# Mutating a minibinder against a DUF6894 protein

The target is a DUF6894 domain-containing protein from Bradyrhizobium sp.

Target sequence: MPRYFFNVYHDRALIDDEGEELPDKHTAWKEATMTTGQMLQSMDGSFLPGTEWRLEVTDEFANPLYVIHVIAEKPR

Starting binder: DTLSPEEAADVIVRGVKEVIKKPGATLVFYLNVEGKRLRVRLAYRIKRVRVFLNIGGHLALVTISVKKFKEKPEEFKKKLLEAIEELVEAQ

Predicted complex (target, then binder):
């Protein structure tokens, strides 16, 4: 069963060193979206306009499969 | 009452024991650690629990498989303690 890693790059890198065995990359994508939502909620409103962070999904060979960029802008 | 980082890690370990009783469970709570407000979010999804920690907007994420948690909970506690200490020091 393939292993996927869910790394978060905020002010610093939050590296998933163990990964998780999942049946396919579609399942990994769903988990990435859920983890992104959990990250936002955990920030508890501290995510500042003009900043960004991202969640990256890799396979066991460190090849990037998906990236979710979360960008906050303050127009004018 | 304020907690030491080790006492906070113990509380979080107990929270993980509760959240793993039901797949898909989420638990959110606050601890006072050395006079600072630590927000804890536990999320059990698929085979792992993700622990999201926040003090003053500084975040940490500690993840453990349920299998490894049951086999070696002290390794998980050590990772929690290190993350909490780092967050407290960043204040």
């Amino acid at each position: 069963m393939p292993r996927y890693f869910f790394n978060v790059y905020h002010d610093r890198a939050l590296i998933d060193d163990e990964g998780e065995e999942l049946p396919d990359k579609h399942t990994a994508w769903k988990e990435a979206t859920m983890t992104t939502g959990q990250m936002l909620q955990s920030m508890d409103g501290s995510f500042l306009p003009g900043t960004e962070w991202r969640l990256e999904v890799t396979d066991e060979f460190a090849n990037p499969l998906y990236v979710i960029h979360v960008i906050a802008e303050k127009p004018r | 009452d304020t907690l030491s980082p080790e006492e906070a890690a113990d509380v979080i370990v107990r929270g993980v024991k509760e959240v793993i009783k039901k797949p898909g469970a989420t638990l959110v709570f606050y601890l006072n650690v050395e006079g600072k407000r630590l927000r804890v979010r536990l999320a059990y999804r698929i085979k792992r629990v993700r622990v999201f920690l926040n003090i003053g907007g500084h975040l940490a994420l500690v993840t453990i498989s349920v299998k490894k948690f049951k086999e070696k909970p002290e390794e998980f506690k050590k990772k929690l303690l290190e993350a909490i200490e780092e967050l407290v020091e960043a204040q």

All structures and binding changes described here come from computational prediction, not from measurement.

## A43Q, I46N, R48Y, L59A

Problem: What happens when the starting binder takes A43Q, I46N, R48Y and L59A?

Solution: Computed binding goes down sharply. Binder Y48 gives up arginine's salt bridges to target D16 and E20, N46 loses isoleucine's packing on target E20 and L22, and the small A59 no longer reaches target H10. A new hydrogen bond from binder Q43 to target Q38 apparently cannot compensate. The starting design remains the running best.

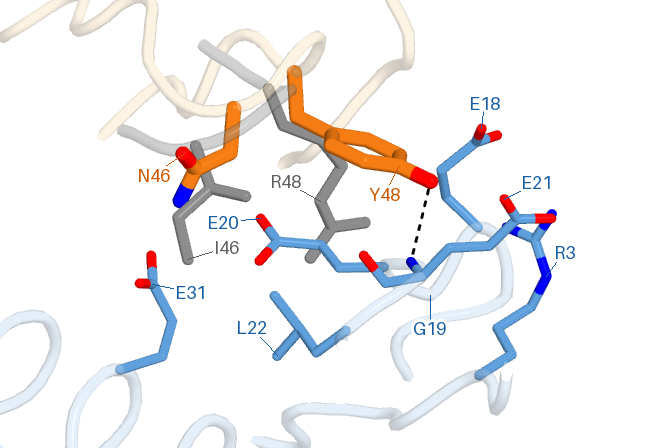
R48Y and I46N near target E18, E20, L22 and E31, with old side chains gray, new ones orange and target residues blue. The close-ups each come from a single predicted structure, whose polar contacts are dashed; a bond that most other predictions lack is treated as absent in the text.

## L59I

Problem: How does L59I, a swap between isomers on binder strand 4, fare?

Solution: It ranks higher. Leucine lies against target H10 and M43, whereas isoleucine lies against M39 and M43. Its branched, nonpolar shape probably fits these helix methionines better. Binder R50 and H58 also gain hydrogen bonds to target T35 and D11, respectively. L59I is carried forward.

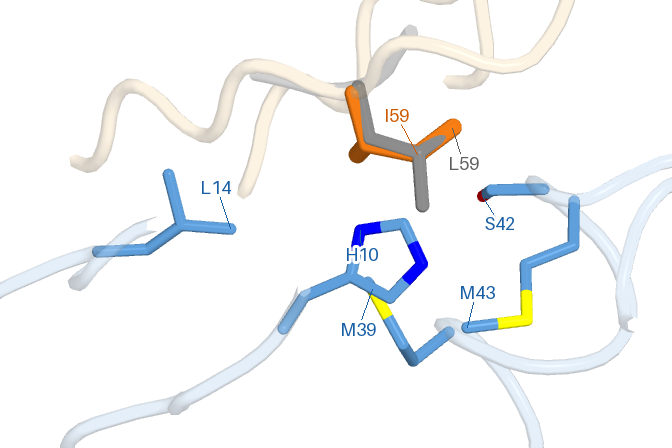
L59I among target H10, M39 and M43.

## K47N

Problem: Does K47N, in a binder loop, make a difference?

Solution: Predicted affinity is essentially unchanged. Both residues hydrogen-bond to target E20 through their own backbone, which plausibly makes the side chain unimportant. The running best keeps K47.

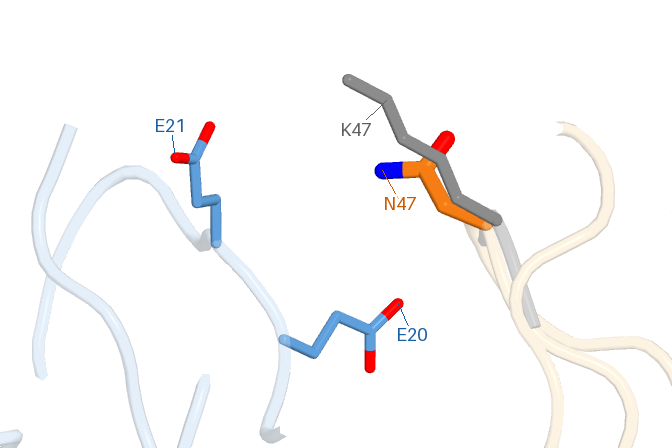
K47N beside target E20 and E21.

## Y30W, A90L

Problem: What comes of two larger side chains, Y30W on strand 1 and A90L on helix 3?

Solution: Predicted affinity increases. Binder L90 reaches target R12, whose long aliphatic stem offers a surface for leucine, where alanine had no lasting contact. Binder W30 loses tyrosine's faint touch on target D44. The new packing is a plausible cause, but neither mutation is tested alone. Both join the running best.

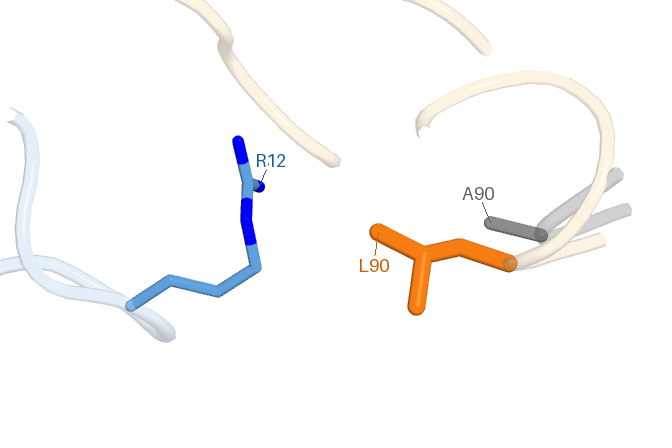
A90L next to target R12.

## R45Y, R48S, I59Y, L61Y

Problem: Where does a candidate with R45Y, R48S, I59Y and L61Y rank?

Solution: Far lower. On binder strand 4, Y59 adds contacts with target H10 and L14, and Y61 spreads from target L14 onto V8, T35 and M39. However, binder Y45 loses the salt bridge to target E31, and S48 loses those to D16 and E20. Broader packing may not repay the lost charge pairs, or the rings may fit poorly. Nothing is kept.

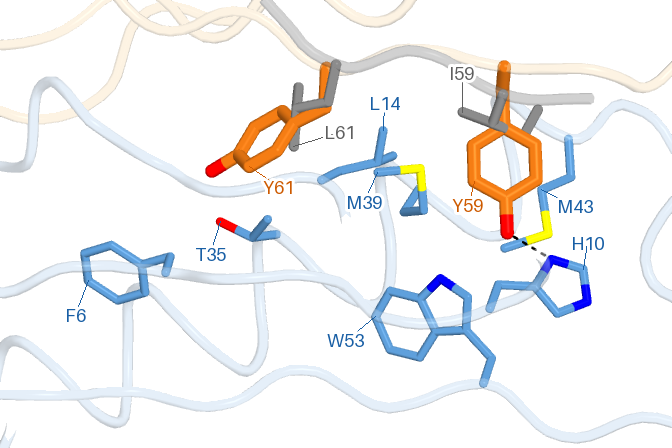
I59Y and L61Y among target H10, L14, T35, M39 and M43.

## R41S, R50L, G57V, H58R

Problem: How does the binder respond to R41S, R50L, G57V and H58R?

Solution: Predicted affinity decreases steeply. Binder R50, on strand 3, forms a salt bridge with target E31 and a hydrogen bond with T35, neither of which leucine can make. Binder R58 loses histidine's bond to target D11, and S41 trades packing on target Q38 and Q41 for a bond to S42. The lost polar contacts probably outweigh binder V57's new packing on target L48. All four are dropped.

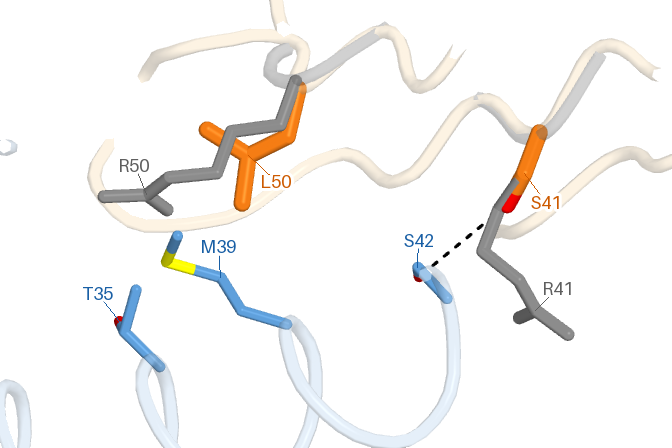
R50L and R41S near target T35, M39 and S42, with the old binder superposed on the new pose.

## A43S, F52H

Problem: What do the more polar side chains of A43S and F52H bring?

Solution: The candidate ranks much worse, despite new hydrogen bonds from binder S43 to target Q38 and from H52 to target S42. Histidine touches the same target Q38, M39 and S42 as phenylalanine. Burying a polar group costs it its bonds to water, so this helix face may prefer a nonpolar ring. The running best stands.

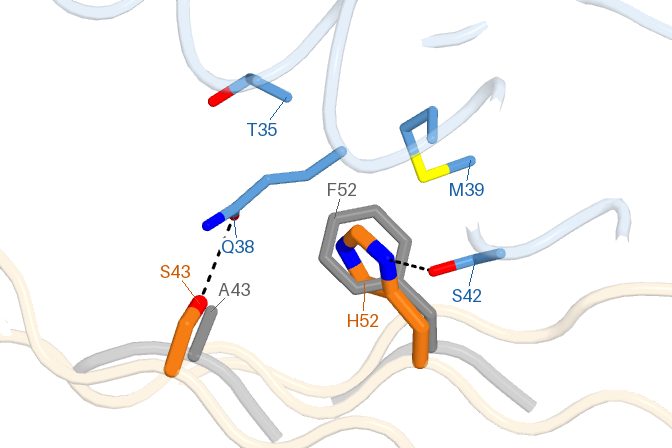
F52H and A43S facing target Q38, M39 and S42.

## R37H, R41P, K79M, E86P

Problem: What follows from R37H and R41P on strand 2, with K79M and E86P on helix 3?

Solution: Computed binding goes down a long way. Binder M79 and P86 give up salt bridges to target D17 and R12, respectively, and H37 loses a marginal contact with target D44. Binder P41 meets target S42 instead of Q38 and Q41. Proline lacks a backbone NH, so it may also disturb both strand and helix. None is retained.

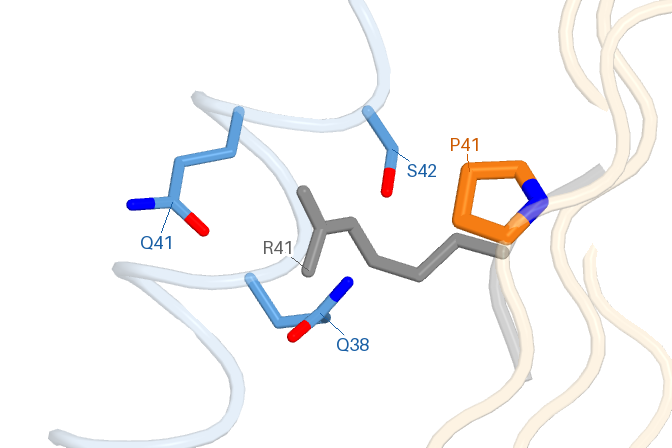
R41P near target Q38, Q41 and S42.

## F52L, I59M

Problem: How do two hydrophobic exchanges, F52L and I59M, compare with the running best?

Solution: They rank far lower. Binder L52 keeps phenylalanine's partners, and M59 keeps isoleucine's while adding target S42, so these contacts do not explain the drop. Side-chain shape may matter, as may losses elsewhere, including binder R39's salt bridge to target D44. F52 and I59 stay.

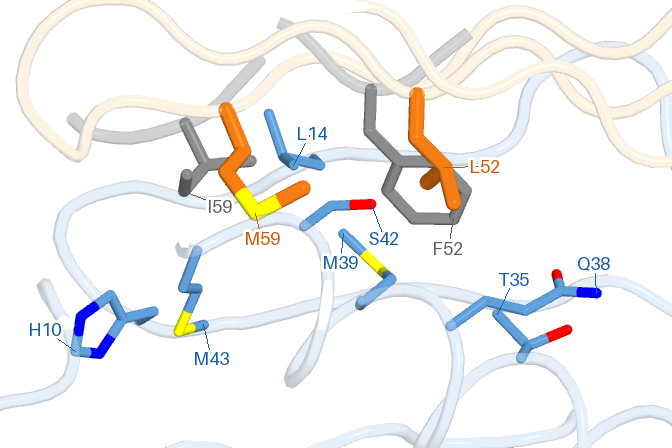
I59M and F52L against target Q38, M39, S42 and M43.

## K72H

Problem: What does the loop mutation K72H do?

Solution: Computed binding holds about level. Neither residue makes a persistent contact with the target, so there is presumably little to gain or lose. The running best keeps K72.

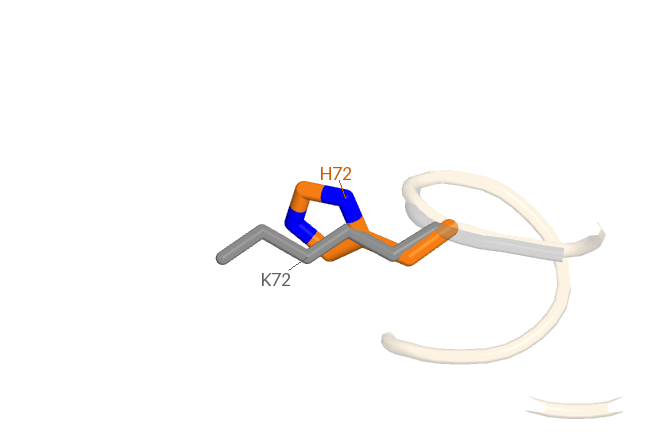
K72H, with no target residue near enough to be drawn.

## V19L, R39L, A43V, R48H

Problem: How does the combination V19L, R39L, A43V and R48H rank?

Solution: It ranks better. Binder V43 packs against target Q38, which alanine only grazed, while L19 stays off the interface. Binder L39 still touches target D44 without a salt bridge, and H48 exchanges its bridges to target D16 and E20 for packing on E20 and E21.

Binder R50 now pairs with target E20, and R41 bonds to target S42, perhaps offsetting those losses. No single mutation can take the credit, but the arginines at binder positions 39 and 48 are evidently replaceable in this setting. All four enter the running best.

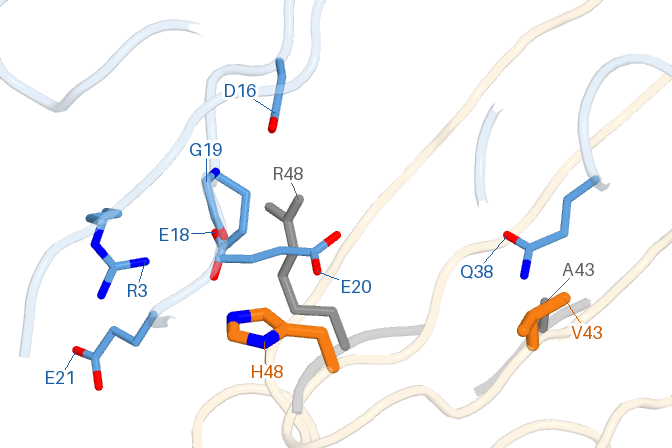
R48H and A43V with target D16, E20, E21 and Q38.

## L39T, A60P, L87F, L90V

Problem: What is the effect of L39T, A60P, L87F and L90V?

Solution: Predicted affinity decreases greatly, and no reliable binding arrangement emerges. In the running best, binder L39 rests on target D44 and L90 on target R12, which A60 and L87 also brush. Proline could disrupt strand 4, but there are no trustworthy new contacts to settle the cause. The candidate is set aside.

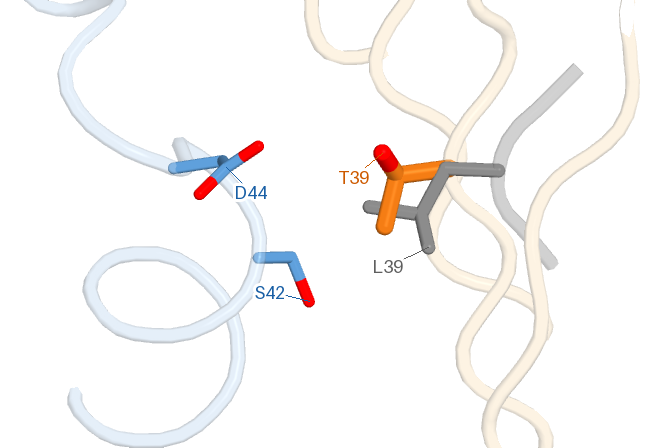
L39T near target S42 and D44.

## G57V

Problem: What does G57V do on its own?

Solution: Computed binding goes down. Like glycine, valine only skims target H10 and S46, but nearby binder N54 loses its hydrogen bonds to the backbone of target S42 and M43. Glycine's flexibility may let this loop hold N54 in place. G57 stays.

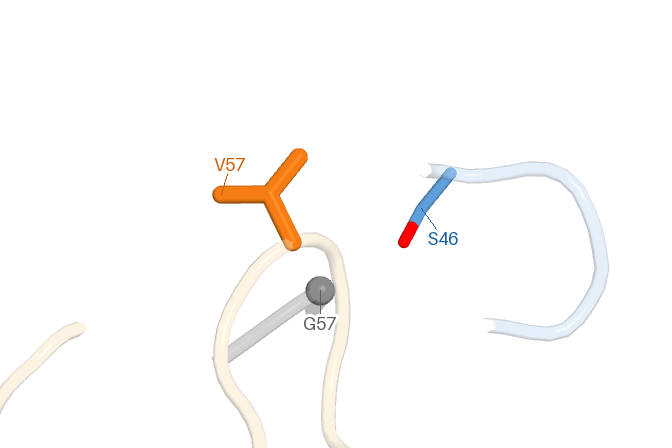
G57V beside target S46.

## W30N, H48R, N54M, K79E

Problem: How does the binder fare with W30N, H48R, N54M and K79E?

Solution: It ranks much lower. Binder R48 recovers its salt bridges to target D16 and E20, though R50 loses its own to E20. Binder M54 packs on target M43 but cannot make asparagine's hydrogen bonds, and E79 loses lysine's pairing with target D17. Position 30 of the binder makes no lasting contact either way. The losses probably dominate, and the running best is unchanged.

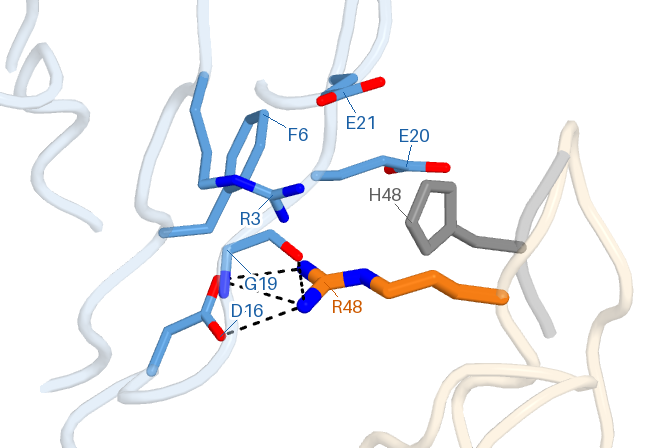
H48R near target D16, G19, E20 and E21.

## V43Q, N54W, T63D, E86Q

Problem: What results from V43Q, N54W, T63D and E86Q?

Solution: The candidate ranks far worse, and its placement on the target is too uncertain to read contacts from. The old contacts suggest hazards: bulky tryptophan replaces binder N54 at the target backbone, and aspartate puts a negative charge where binder T63 meets target E20. Glutamines displace binder V43, which packs on target Q38, and E86, which pairs with target R12. None is adopted.

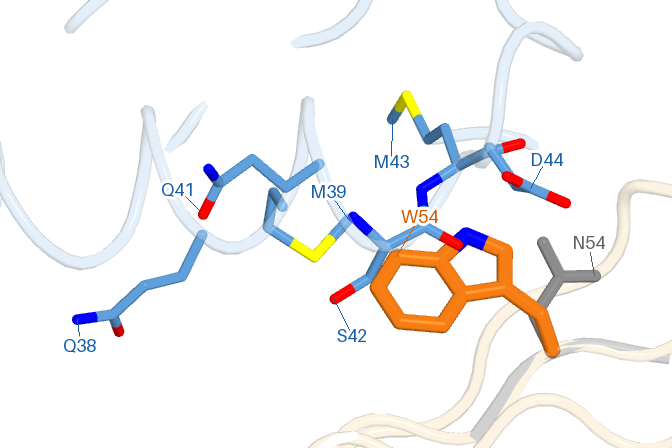
N54W near target S42 and M43, with the variant superposed on the earlier design's pose.

## R45H, H48R, I64Y, S65R

Problem: Which way do R45H, H48R, I64Y and S65R move the prediction?

Solution: Predicted affinity decreases. Binder H45 loses the salt bridge to target E31 and hardly reaches M34, although R48 now bridges to target E20 and E31. Binder R65 pairs with target E18 but approaches the like-charged R3, and Y64 stays peripheral. That repulsion and the weaker contacts at binder position 45 may both count. The running best stands.

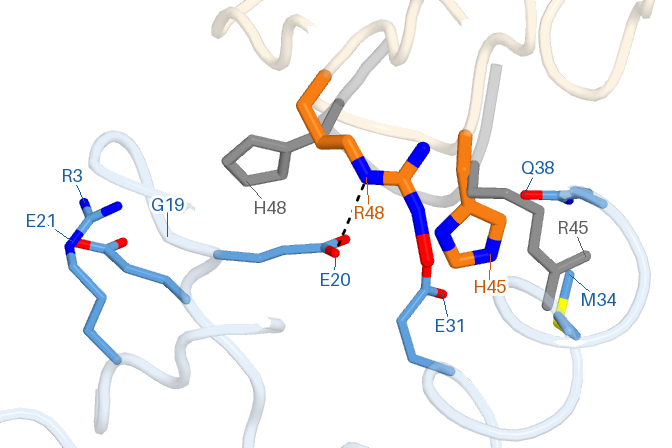
H48R and R45H among target E20, E21, E31 and M34.

## L39Q, R41H, H58E, S65A

Problem: What happens with L39Q, R41H, H58E and S65A?

Solution: Computed binding goes down substantially. Binder H41 keeps a hydrogen bond to target S42 but loses the one to Q41, while Q39 gains one to the backbone of target S42. Binder E58 swaps histidine's bond to target D11 for a salt bridge to R12, and A65 changes little. These trades do not clearly explain so large a fall. All four are dropped.

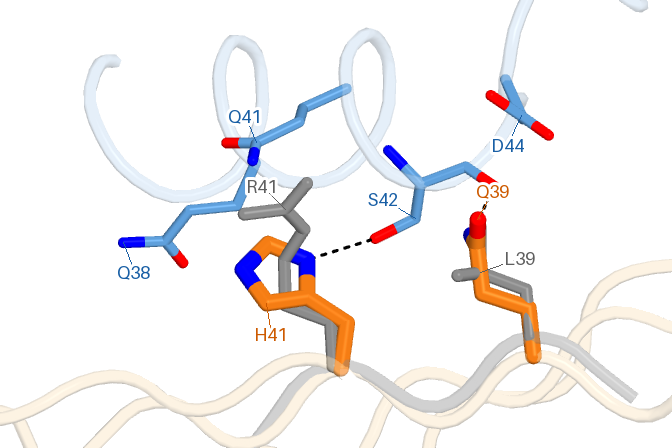
R41H and L39Q near target Q38, Q41, S42 and D44.

## G57D, K68R

Problem: Where do G57D and K68R leave the design?

Solution: It ranks lower. Binder R68 preserves lysine's salt bridge to target E18, and D57 only brushes target H10 and S46. As with G57V alone, binder N54 loses its bonds to the target backbone, again suggesting that the loop needs glycine. Neither mutation is kept.

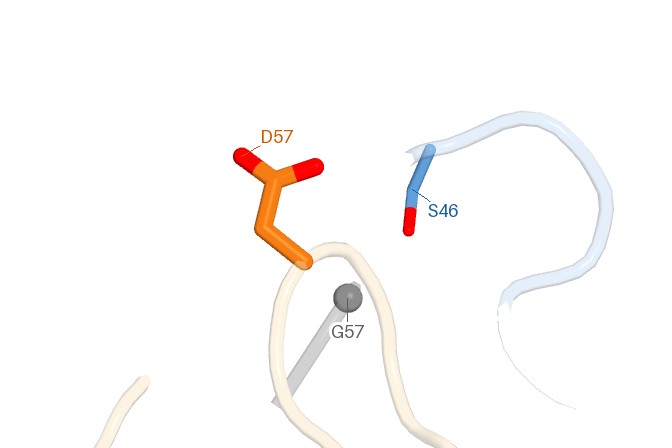
G57D beside target S46.

## R45I

Problem: What does R45I, on strand 2, do by itself?

Solution: Predicted affinity decreases sharply. Isoleucine packs on target E31 and M34 but cannot pair with the glutamate's charge. Binder R41 and R50 also lose hydrogen bonds to target S42 and Q38, respectively. Together with the tyrosine and histidine candidates, this suggests that packing cannot replace the salt bridge at binder position 45. R45 stays.

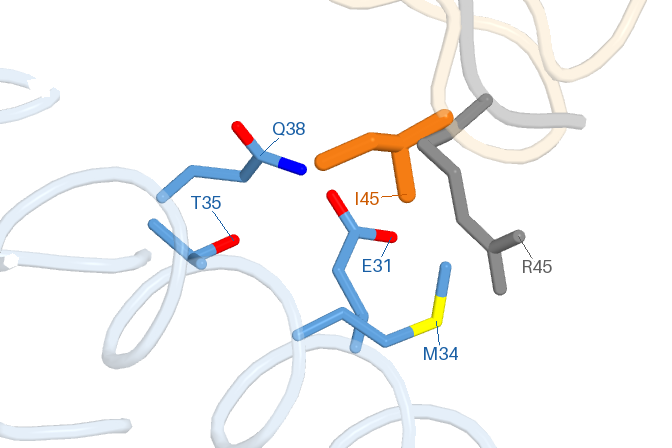
R45I facing target E31, M34, T35 and Q38.

## What this target wants from a binder

The best design overall carries V19L, Y30W, R39L, A43V, R48H, L59I and A90L. It ranks far higher than the start, with a confidently predicted interface.

Final binder: DTLSPEEAADVIVRGVKELIKKPGATLVFWLNVEGKRLLVRLVYRIKHVRVFLNIGGHIALVTISVKKFKEKPEEFKKKLLEAIEELVELQ

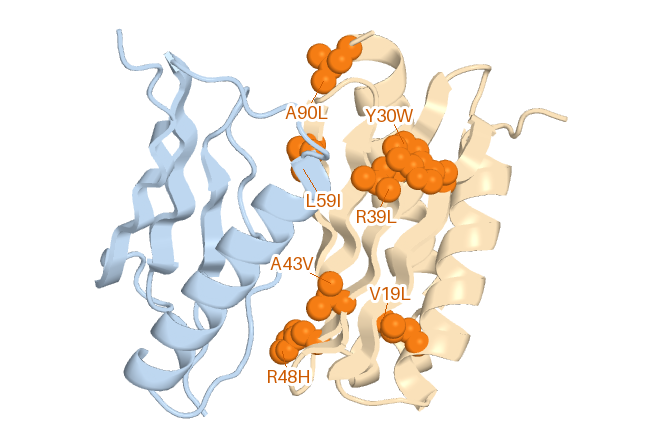
The final complex, with the target pale blue, the binder pale orange and side chains that differ from the start as orange spheres.

The predictions favor nonpolar side chains of the right shape along the target helix: binder F52 against target T35, Q38, M39 and S42, I59 against target M39 and M43, and V43 against target Q38. Of these, only isoleucine's benefit is shown in isolation.

Around that patch, they favor well-placed charges and hydrogen bonds. Binder R45 pairs with target E31, R50 with target E20 and E31, and R41 bonds to target Q41 and S42. Binder N54 holds the backbone of target S42 and M43, apparently helped by glycine at binder position 57. At the edges, the best model pairs binder K68 with target E18, K79 with target D17 and H58 with target D11, while binder E86 and L90 meet target R12.

The predictions argue against replacing binder R45 or G57. With less certainty, since these changes come in groups, they also disfavor replacing binder R41, R50, F52 or N54, putting polar residues at binder position 43, and placing proline in the strands or helix 3. An extra hydrogen bond or salt bridge is no guarantee of a higher rank, so judge each by what it displaces.